# Designing a minibinder against a bacterial ATPase

Target sequence: MKDFKKYYILPASPEEVYLALTNPATIRLWTGEPAVMSTEPGSEFSLWDESIAGKNLEFEEGKKVVQQWYFGDQEEASIVTIKLHPHKHGTSVELRHTNIPDEEYEDMVAGWDEVYFGSLIEFYEE

Starting binder sequence: SVRNFIRALARRLFRRSDRFRRNVAEAFIELFEQVEEELDNGRDSRRAEIYYRLLERAARRFRRQFSPEFLRAFARLLRRLRRRR

The predicted pose of the binder on its target:
């Protein structure tokens, strides 16, 4: 299992980014895909028409989202922690994803860069 | 799965598909209804402003996905919501 950590700069405030990560209608706007999401700890979520599924663990409004992401049979849970830091012209998003299965690591990293944050960056660039 | 997640990249490249347009239109309307509810509940002005900016951005970004008549109706609704503050 491997860990991944990266920062992404978004031209939107921490509060706007938090809404984009946690509000299901907003998620569907920037992805264009079905999604299930809430801010209730313990609730299950899905993104990109169930391509990604997991469980919400912790929320700090405007600051932090913590989730378990499901990868089938796992011995250790894959944990995604997203922290939002104010930045000069928006937000510095701190992503940490622990315990990614080795066979899925390269695809998961590409998914973060090109699909998840790639779509968010495109949404904000107007 | 991660493989399905990567396949979403291909769907993103076809952003003008009927499926994509439908999903965006439905999300747009649902978000508008949520913003109305937030404003009716007396939320603080900072959250209300974030919602206004989101709706204005979405309306501009997705202008080509909707008819001009629909977008004008949406803009009128946004102005009314803003004035209620």
């Amino acid at each position: 299992m491997k860990d991944f950590k990266k920062y992404y700069i978004l031209p939107a405030s921490p509060e706007e980014v938090y809404l984009a990560l946690t509000n299901p209608a907003t998620i569907r706007l920037w992805t264009g895909e079905p999604a299930v999401m809430s801010t209730e700890p313990g609730s299950e979520f899905s993104l990109w028409d169930e391509s990604i599924a997991g469980k919400n663990l912790e929320f700090e409004e405007g600051k932090k989202v913590v989730q378990q992401w499901y990868f089938g049979d796992q011995e250790e849970a894959s944990i995604v922690t997203i922290k939002l830091h104010p930045h000069k012209h928006g937000t510095s998003v701190e992503l940490r994803h622990t315990n990614i299965p080795d066979e899925e690591y390269e695809d998961m990293v590409a998914g973060w860069d090109e699909v998840y944050f790639g779509s968010l960056i495109e949404f904000y660039e107007e | 799965s991660v493989r399905n997640f990567i396949r979403a990249l291909a769907r993103r490249l076809f952003r003008r598909s009927d499926r994509f347009r439908r999903n965006v239109a439905e999300a747009f309307i649902e978000l508008f209804e949520q913003v109305e509810e937030e404003l009716d509940n007396g939320r603080d002005s900072r959250r209300a402003e974030i919602y206004y900016r989101l709706l204005e951005r979405a309306a501009r970004r997705f202008r080509r996905q909707f008819s001009p008549e629909f977008l004008r109706a949406f803009a009128r609704l946004l102005r009314r919501l803003r004035r209620r503050r």

All structures and effects described here come from computational prediction, and no binding has been measured.

## Step 1: p.Val2Gly + p.Gln34Met + p.Leu54Asn

Introduced into the starting binder, p.Val2Gly + p.Gln34Met + p.Leu54Asn produces a large predicted gain in binding. In the binder's opening loop, Val2 lies against target Phe71, Glu104, Asp107 and Met108, whereas glycine makes a backbone hydrogen bond to Glu104. In helix 2, Met34 gives up glutamine's hydrogen bond to target Asn23. In helix 3, Asn54 keeps leucine's contact with target Phe123 but loses Thr26.

These mostly reduced contacts do not explain the gain, and no single mutation can be credited. The variant becomes the template, the best design so far, on which further mutations are made.

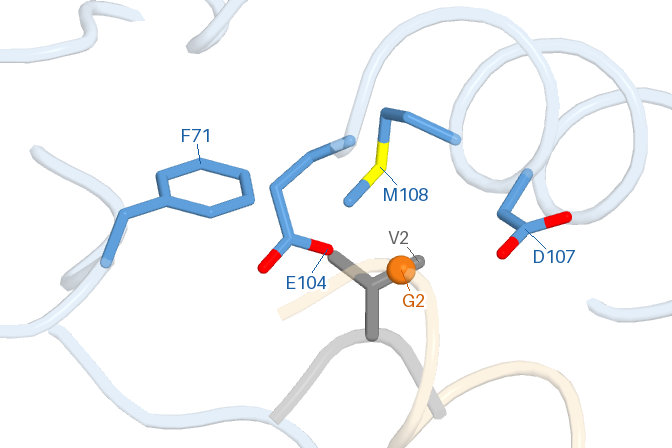
Close-up of p.Val2Gly, with the old side chain in gray, the new in orange, and target Phe71, Glu104, Asp107 and Met108 in blue. In every panel, a dashed line is a polar contact in that particular model; some don't hold up in repeat predictions, and the text doesn't count them.

## Step 2: p.Glu30Pro

The prediction for p.Glu30Pro is that binding is sharply down. Proline still touches target Ala25 but cannot form glutamate's salt bridge with target Arg28. Losing that charge pair probably matters, and proline, which lacks a backbone amide hydrogen, may also strain helix 2. The template is unchanged.

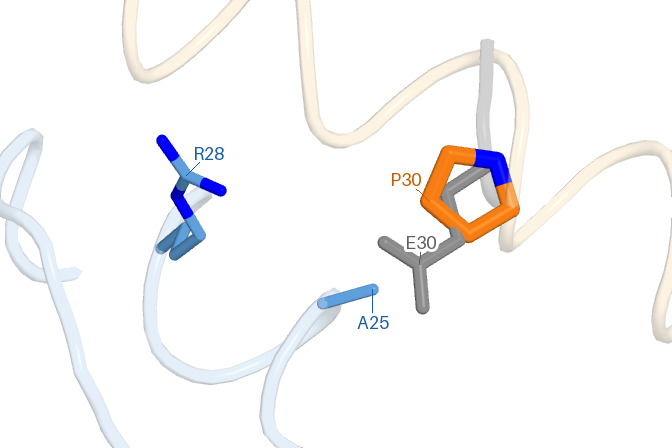
Close-up of p.Glu30Pro with target Ala25 and Arg28.

## Step 3: p.Asn4Phe + p.Arg11His + p.Arg57Phe

Following p.Asn4Phe + p.Arg11His + p.Arg57Phe, the binder is expected to bind more weakly. In the opening loop, Phe4 exchanges a hydrogen bond to target Ser51 for contact with Ile52, Trp69 and Met108. His11 in helix 1 loses the salt bridges to target Glu33 and Asp49. Phe57 in helix 3 stays against target Phe123 and Tyr124 but loses the bridge to Glu16. The added nonpolar contact apparently cannot repay these polar losses, and the template stands.

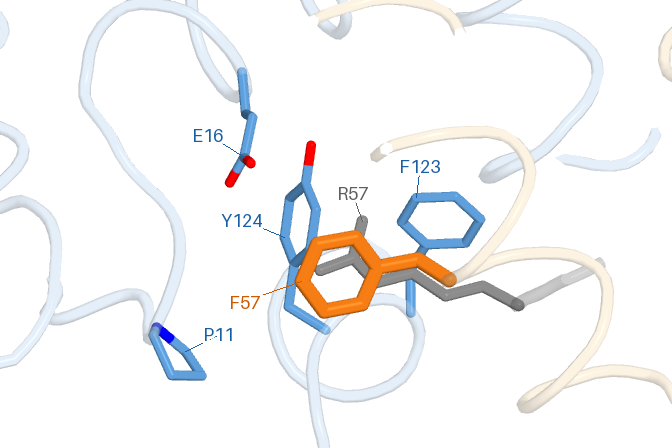
Close-up of p.Arg57Phe with target Pro11, Glu16, Phe123 and Tyr124.

## Step 4: p.Phe5Trp + p.Leu31Asp + p.Arg57Ile + p.Arg61Tyr

Predicted binding after p.Phe5Trp + p.Leu31Asp + p.Arg57Ile + p.Arg61Tyr deteriorates severely. The variant cannot be placed reliably on the target, so only the old contacts offer clues. Phe5 in helix 1 fills a pocket that includes target Trp48, Ile52, Trp69 and Met108, where tryptophan may be too large. Asp31 puts a charge where leucine meets target Ala25, and the replaced arginines are the partners of target Glu16 and Glu122. None of these mutations is kept.

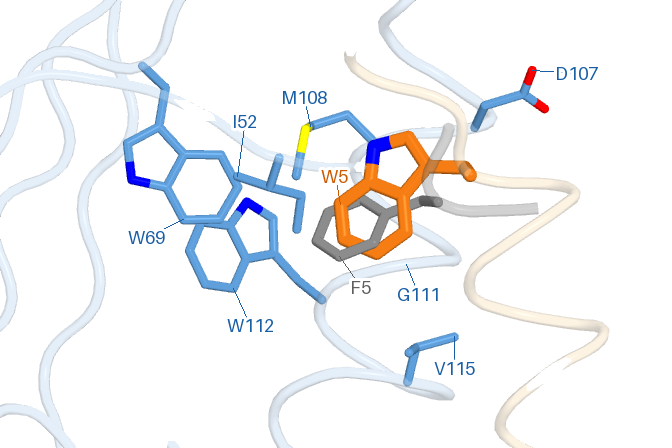
Close-up of p.Phe5Trp with target Ile52, Trp69, Asp107, Met108, Gly111, Trp112 and Val115.

## Step 5: p.Arg12Ala + p.Ser45Leu + p.Asn54Phe

With p.Arg12Ala + p.Ser45Leu + p.Asn54Phe in place, the binder is predicted to bind more loosely. Phe54 extends its reach from target Phe123 to Glu16, Ala20 and Thr26, while binder loop position 45 makes no lasting contact either way. Ala12 in helix 1 forfeits arginine's hydrogen bonds to target Glu114 and Ser119 and its salt bridge with Glu122. That loss is a plausible cause, though it is not tested alone. The template is retained.

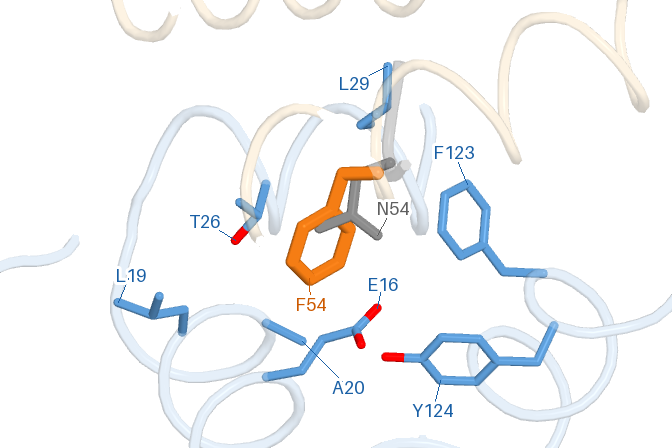
Close-up of p.Asn54Phe with target Glu16, Leu19, Ala20, Thr26, Leu29, Phe123 and Tyr124.

## Step 6: p.Arg53Met

Introduced into the template, p.Arg53Met produces essentially no change in predicted binding. Methionine rests against target Glu16 in place of a salt bridge from helix 3. The bridge seems dispensable, perhaps because binder Arg57 also pairs with that glutamate. The template keeps Arg53.

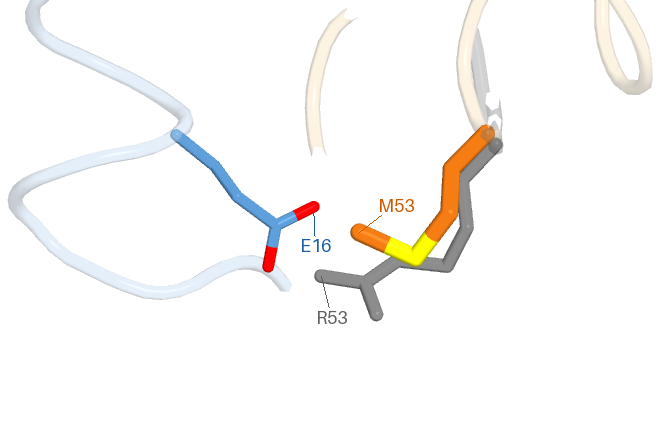
Close-up of p.Arg53Met with target Glu16.

## Step 7: p.Arg15Lys + p.Ala27Arg + p.Tyr51Phe + p.Arg57Asn

For p.Arg15Lys + p.Ala27Arg + p.Tyr51Phe + p.Arg57Asn, the computed verdict is that binding is far down. No dependable arrangement of the complex emerges. Ala27 in helix 2 sits against target Arg28 and Leu29, so arginine there could bring both crowding and repulsion. Phe51 lacks the hydroxyl of a tyrosine lying beside target Leu19 and Asn23, and Asn57 cannot form a salt bridge with target Glu16. Binder loop residue Arg15 has no stable contact to lose. The variant is discarded.

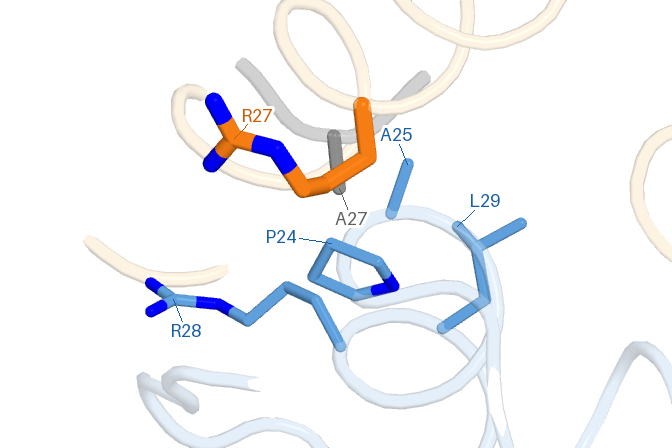
Close-up of p.Ala27Arg with target Pro24, Ala25, Arg28 and Leu29.

## Step 8: p.Arg12Thr + p.Phe28Tyr + p.Tyr51Lys

Following p.Arg12Thr + p.Phe28Tyr + p.Tyr51Lys, the modelled binder binds much more weakly. Threonine, like alanine earlier, preserves none of Arg12's polar interactions. Tyr28 in helix 2 only grazes target Leu29, as phenylalanine does, and Lys51 in helix 3 keeps target Leu19 but loses Asn23. Binder Phe5 also slips away from target Val115, suggesting that helix 1 is less well seated. The template stays.

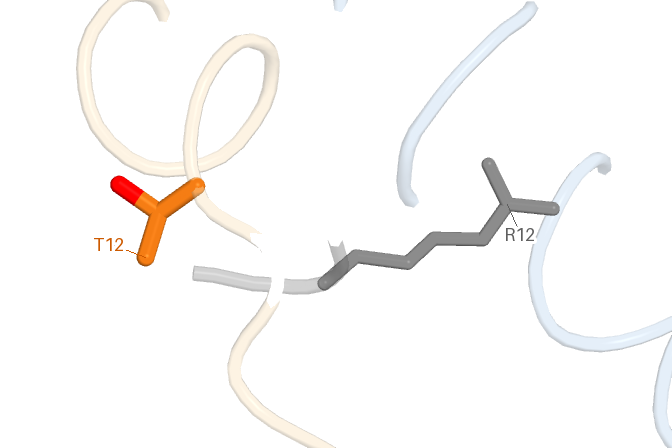
Close-up of p.Arg12Thr, with the old binder laid onto the new pose and no target residue near enough to draw.

## Step 9: p.Phe20Ile

Computed binding after p.Phe20Ile deteriorates markedly. Phe20 in helix 2 covers target Gly32, which isoleucine scarcely reaches. Glycine leaves the backbone exposed, and a flat ring probably fits that surface better than a branched chain. Binder Asp44 also comes close to the like charge of target Glu15. Phe20 is kept.

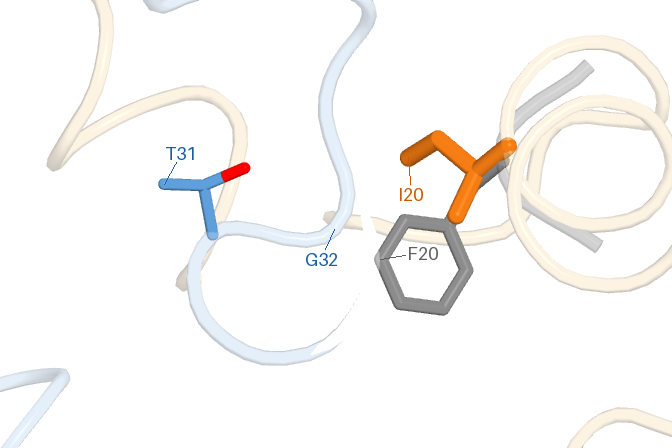
Close-up of p.Phe20Ile with target Thr31 and Gly32.

## Step 10: p.Leu9Arg

Once p.Leu9Arg is introduced, the binder is predicted to bind much more tightly. Leucine in helix 1 touches target Val115, whereas arginine forms salt bridges with target Asp107 and Glu114. Its long, positive side chain appears to suit this acidic stretch of target helix far better. The binder's opening loop also shifts, losing Gly2's hydrogen bond while Arg3 and Asn4 gain bonds to the backbone of target Glu50 and Ser51. This variant becomes the template.

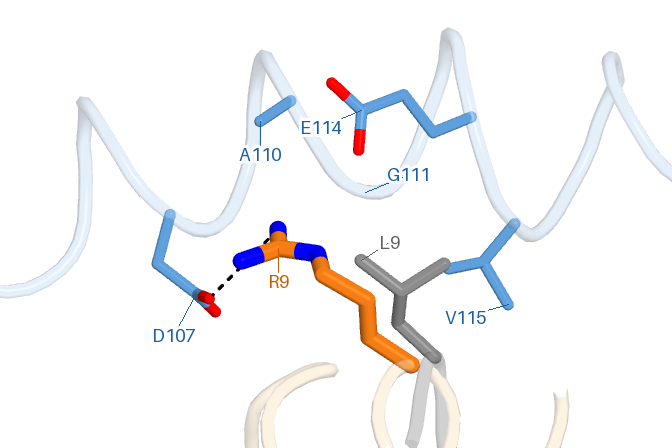
Close-up of p.Leu9Arg with target Asp107, Ala110, Gly111, Glu114 and Val115.

## Step 11: p.Ile6Gly + p.Arg7Asp + p.Leu31Val + p.Arg57His

Introduced into the template, p.Ile6Gly + p.Arg7Asp + p.Leu31Val + p.Arg57His produces a predicted gain in binding. In helix 1, Gly6 turns a glancing contact with target Asp107 into a backbone hydrogen bond, while Asp7 gives up arginine's hydrogen bonds to target Asp49 and Ser51. Val31 touches target Leu29 as well as Ala25. His57 stays against target Phe123 and Tyr124 without the bridge to Glu16, so that bridge is evidently not essential.

Smaller residues may let the binder settle closer, although the contributions cannot be separated. All four mutations enter the template.

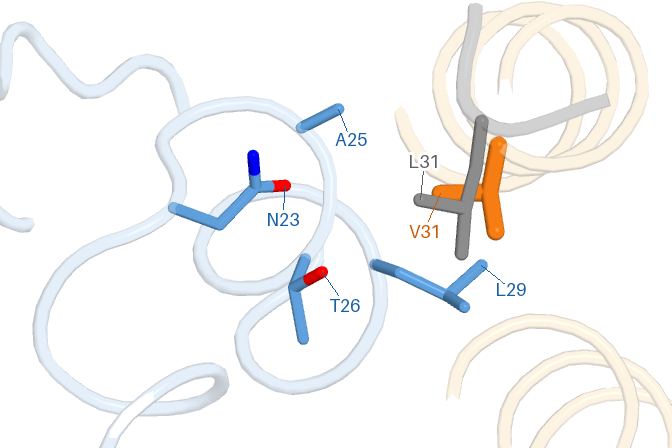
Close-up of p.Leu31Val with target Asn23, Ala25, Thr26 and Leu29.

## Step 12: p.Asn23Val

The prediction for p.Asn23Val is that binding is down. Binder Asn23, in helix 2, hydrogen-bonds to the backbone of target Gly32. Valine touches target Gly32 and Glu33 but has no polar side-chain group to make that bond, which likely explains the loss. Asparagine stays.

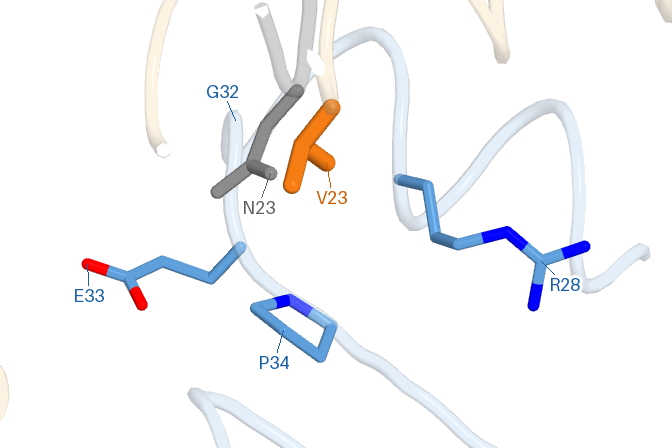
Close-up of p.Asn23Val with target Arg28, Gly32, Glu33 and Pro34.

## Step 13: p.Arg3Gln + p.Ala27Ser + p.Phe28Tyr + p.Glu30Gly

Following p.Arg3Gln + p.Ala27Ser + p.Phe28Tyr + p.Glu30Gly, the binder is expected to bind far more weakly. Gln3 trades a hydrogen bond to target Glu50 for bonds to Ala53 and Tyr70 and wider contact nearby, while binder Asn4 and Phe5 lose their hydrogen bonds to target Glu104 and Asp107. Ser27 and Tyr28 keep their predecessors' contacts. Gly30 loses the salt bridge to target Arg28 and may loosen helix 2. Binder Glu26 picks up that arginine, apparently without compensating. The template is unchanged.

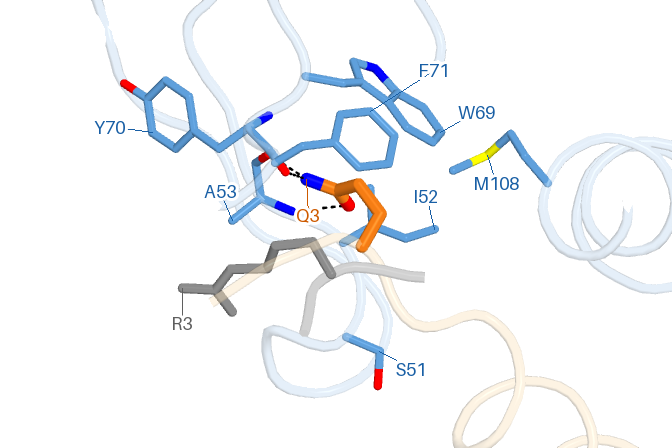
Close-up of p.Arg3Gln with target Ser51, Ile52, Ala53, Trp69, Tyr70, Phe71 and Met108.

## Step 14: p.Arg3Gly

Predicted binding after p.Arg3Gly remains comparable. Arginine's contacts with target Glu50, Ala53 and Tyr70 give way to backbone-to-backbone hydrogen bonds with target Ser51 and Tyr70. The main chain seems able to stand in for the side chain at this loop position. With nothing gained overall, the template keeps Arg3.

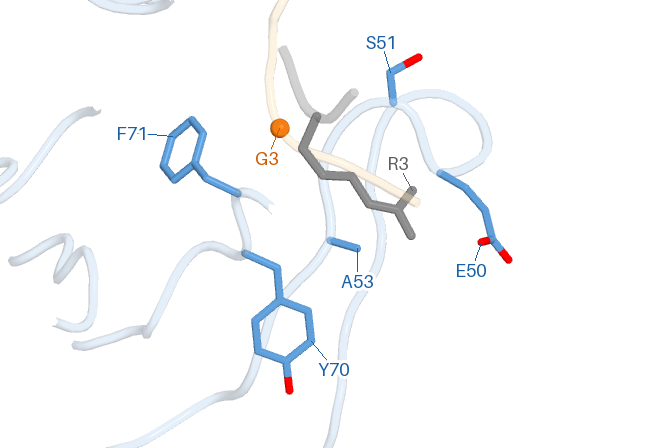
Close-up of p.Arg3Gly with target Glu50, Ser51, Ala53, Tyr70 and Phe71.

## Step 15: p.Arg15Leu + p.Asn23Ile + p.Leu55Ile

With p.Arg15Leu + p.Asn23Ile + p.Leu55Ile in place, the modelled binder binds much more loosely. Leu15 loses the salt bridge that arginine makes with target Glu122 in this template. Ile23 spreads over target Gly32, Glu33 and Pro34 but, like valine, lacks the hydrogen bond. Position 55 in helix 3 only brushes target Leu29 with either residue. Broader contact again seems a poor substitute for polar partners, and the variant is set aside.

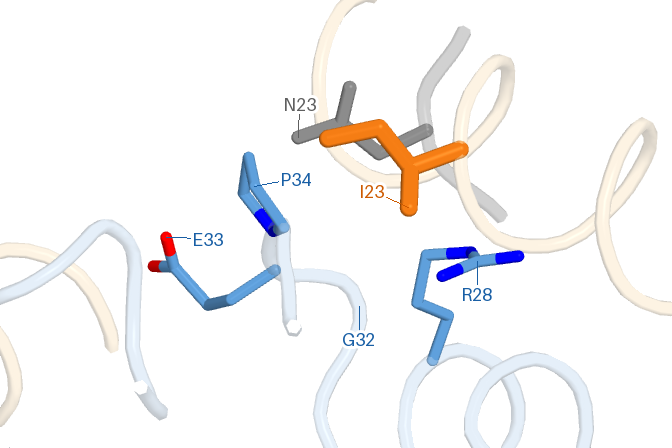
Close-up of p.Asn23Ile with target Arg28, Gly32, Glu33 and Pro34.

## Step 16: p.Asn4Gly + p.Asn23Asp + p.Val31Ala + p.Ala58Asp

Introduced into the template, p.Asn4Gly + p.Asn23Asp + p.Val31Ala + p.Ala58Asp produces a large predicted loss in binding. The binder's placement becomes uncertain, leaving only likely causes. Gly4 has no side chain to offer target Glu104, Asp23 cannot donate a hydrogen bond to target Gly32, and Ala31 offers less surface to target Ala25 and Leu29. Asp58 in helix 3 would put a charge against nonpolar target Leu29 and Phe123. The template stands.

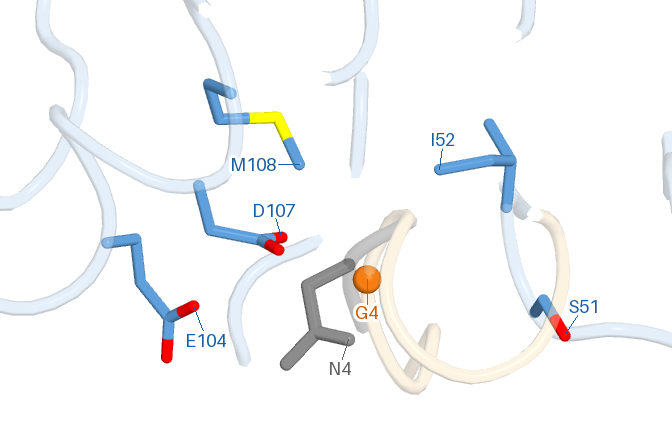
Close-up of p.Asn4Gly with target Ser51, Ile52, Glu104, Asp107 and Met108.

## Step 17: p.Asp7Asn + p.Tyr51Ser + p.His57Ile + p.Ala58Tyr

For p.Asp7Asn + p.Tyr51Ser + p.His57Ile + p.Ala58Tyr, the computed verdict is that binding is steeply down. Asn7 and Ser51 shed contacts that are already faint, and Ile57 preserves those with target Phe123 and Tyr124. Tyr58 keeps target Leu29 but loses Phe123. The whole binder shifts, perhaps because a ring cannot fit alanine's space, and its opening loop loses hydrogen bonds to target Glu50 and Ser51. Nothing is carried forward.

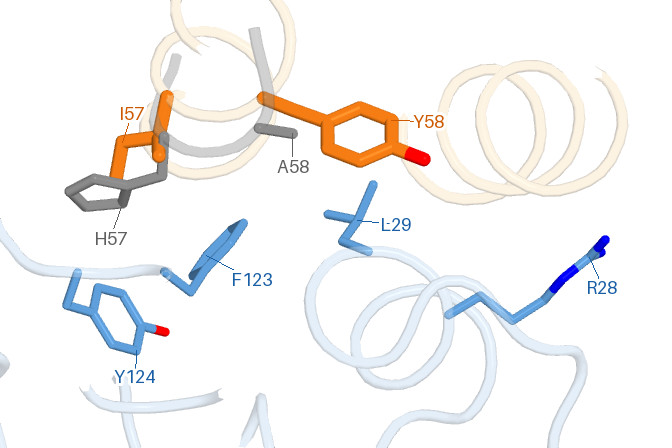
Close-up of p.His57Ile + p.Ala58Tyr with target Arg28, Leu29, Phe123 and Tyr124.

## Step 18: p.Arg9Lys + p.Arg15Tyr + p.Glu30Gln + p.Tyr51Met

Following p.Arg9Lys + p.Arg15Tyr + p.Glu30Gln + p.Tyr51Met, the binder is predicted to bind more weakly. Lys9 holds neither target Asp107 nor Glu114, suggesting that arginine's branched guanidinium group matters beyond its charge. Tyr15 exchanges the bridge to target Glu122 for a hydrogen bond to Ser119. Gln30 reduces the bridge with target Arg28 to a hydrogen bond, and Met51 only skims target Leu19. The template is retained.

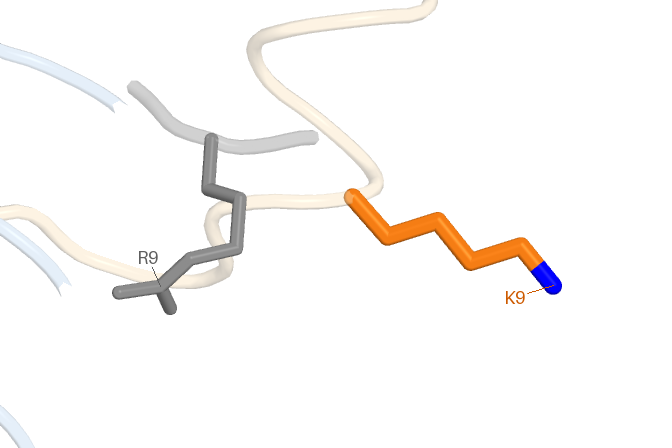
Close-up of p.Arg9Lys, with the old binder laid onto the new pose and no target residue within drawing range.

## Step 19: p.Phe5Ile + p.Arg15Gln + p.Glu30Met + p.Arg53Glu

Modelled binding after p.Phe5Ile + p.Arg15Gln + p.Glu30Met + p.Arg53Glu deteriorates greatly. Ile5 appears to underfill its pocket, losing target Trp48, Trp69, Val115 and Tyr116. Gln15 and Met30 give up the salt bridges to target Glu122 and Arg28. Glu53 places a negative charge beside target Glu16, which may be costly even though neutral methionine is tolerated. The template is unchanged.

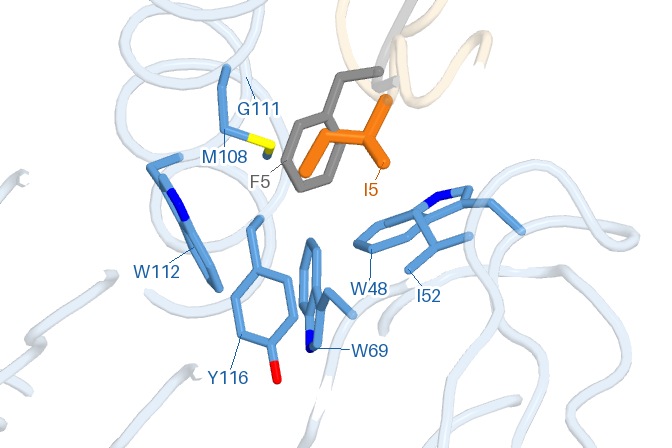
Close-up of p.Phe5Ile with target Trp48, Ile52, Trp69, Met108, Gly111, Trp112 and Tyr116.

## The final design

The best design is the template from step 11, carrying p.Val2Gly + p.Ile6Gly + p.Arg7Asp + p.Leu9Arg + p.Leu31Val + p.Gln34Met + p.Leu54Asn + p.Arg57His. It is predicted to bind far better than the starting binder, and its interface is modelled with confidence.

Final binder sequence: SGRNFGDARARRLFRRSDRFRRNVAEAFIEVFEMVEEELDNGRDSRRAEIYYRNLEHAARRFRRQFSPEFLRAFARLLRRLRRRR

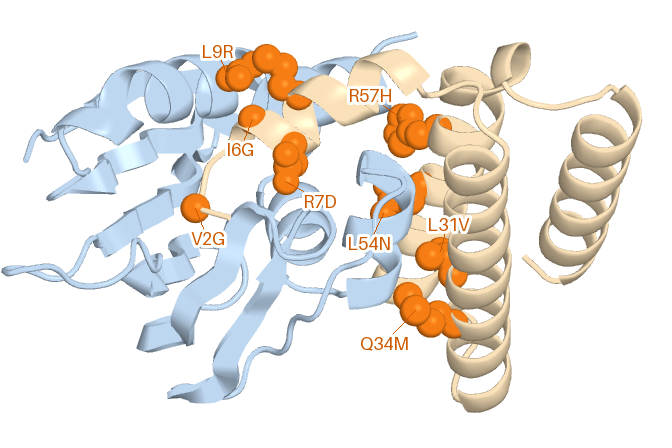
The whole final complex, with the target in pale blue, the binder in pale orange and side chains that differ from the start as orange spheres.

## What this target wants from a binder

The predictions favor well-fitted nonpolar contacts surrounded by complementary charges. The clearest evidence comes from single mutations. These support arginine at binder position 9 for target Asp107 and Glu114, an aromatic ring at 20 and a hydrogen bond donor at 23 for target Gly32, and glutamate at 30 for target Arg28.

Combined mutations suggest, less firmly, keeping binder Phe5 in the pocket around target Trp48, Ile52 and Met108, and binder arginines at 11, 12 and 15 facing target Glu33, Asp49 and Glu122. They also favor compact nonpolar residues at binder positions 27, 31 and 58, around target Leu29. Binder positions 3 and 53 are more forgiving, accepting glycine and methionine respectively.

The predictions argue against proline within helix 2, bulk or charge at the tight alanine sites, and acidic side chains beside the target's glutamates. Extra nonpolar contact is generally not favored when it costs a well-placed hydrogen bond or salt bridge.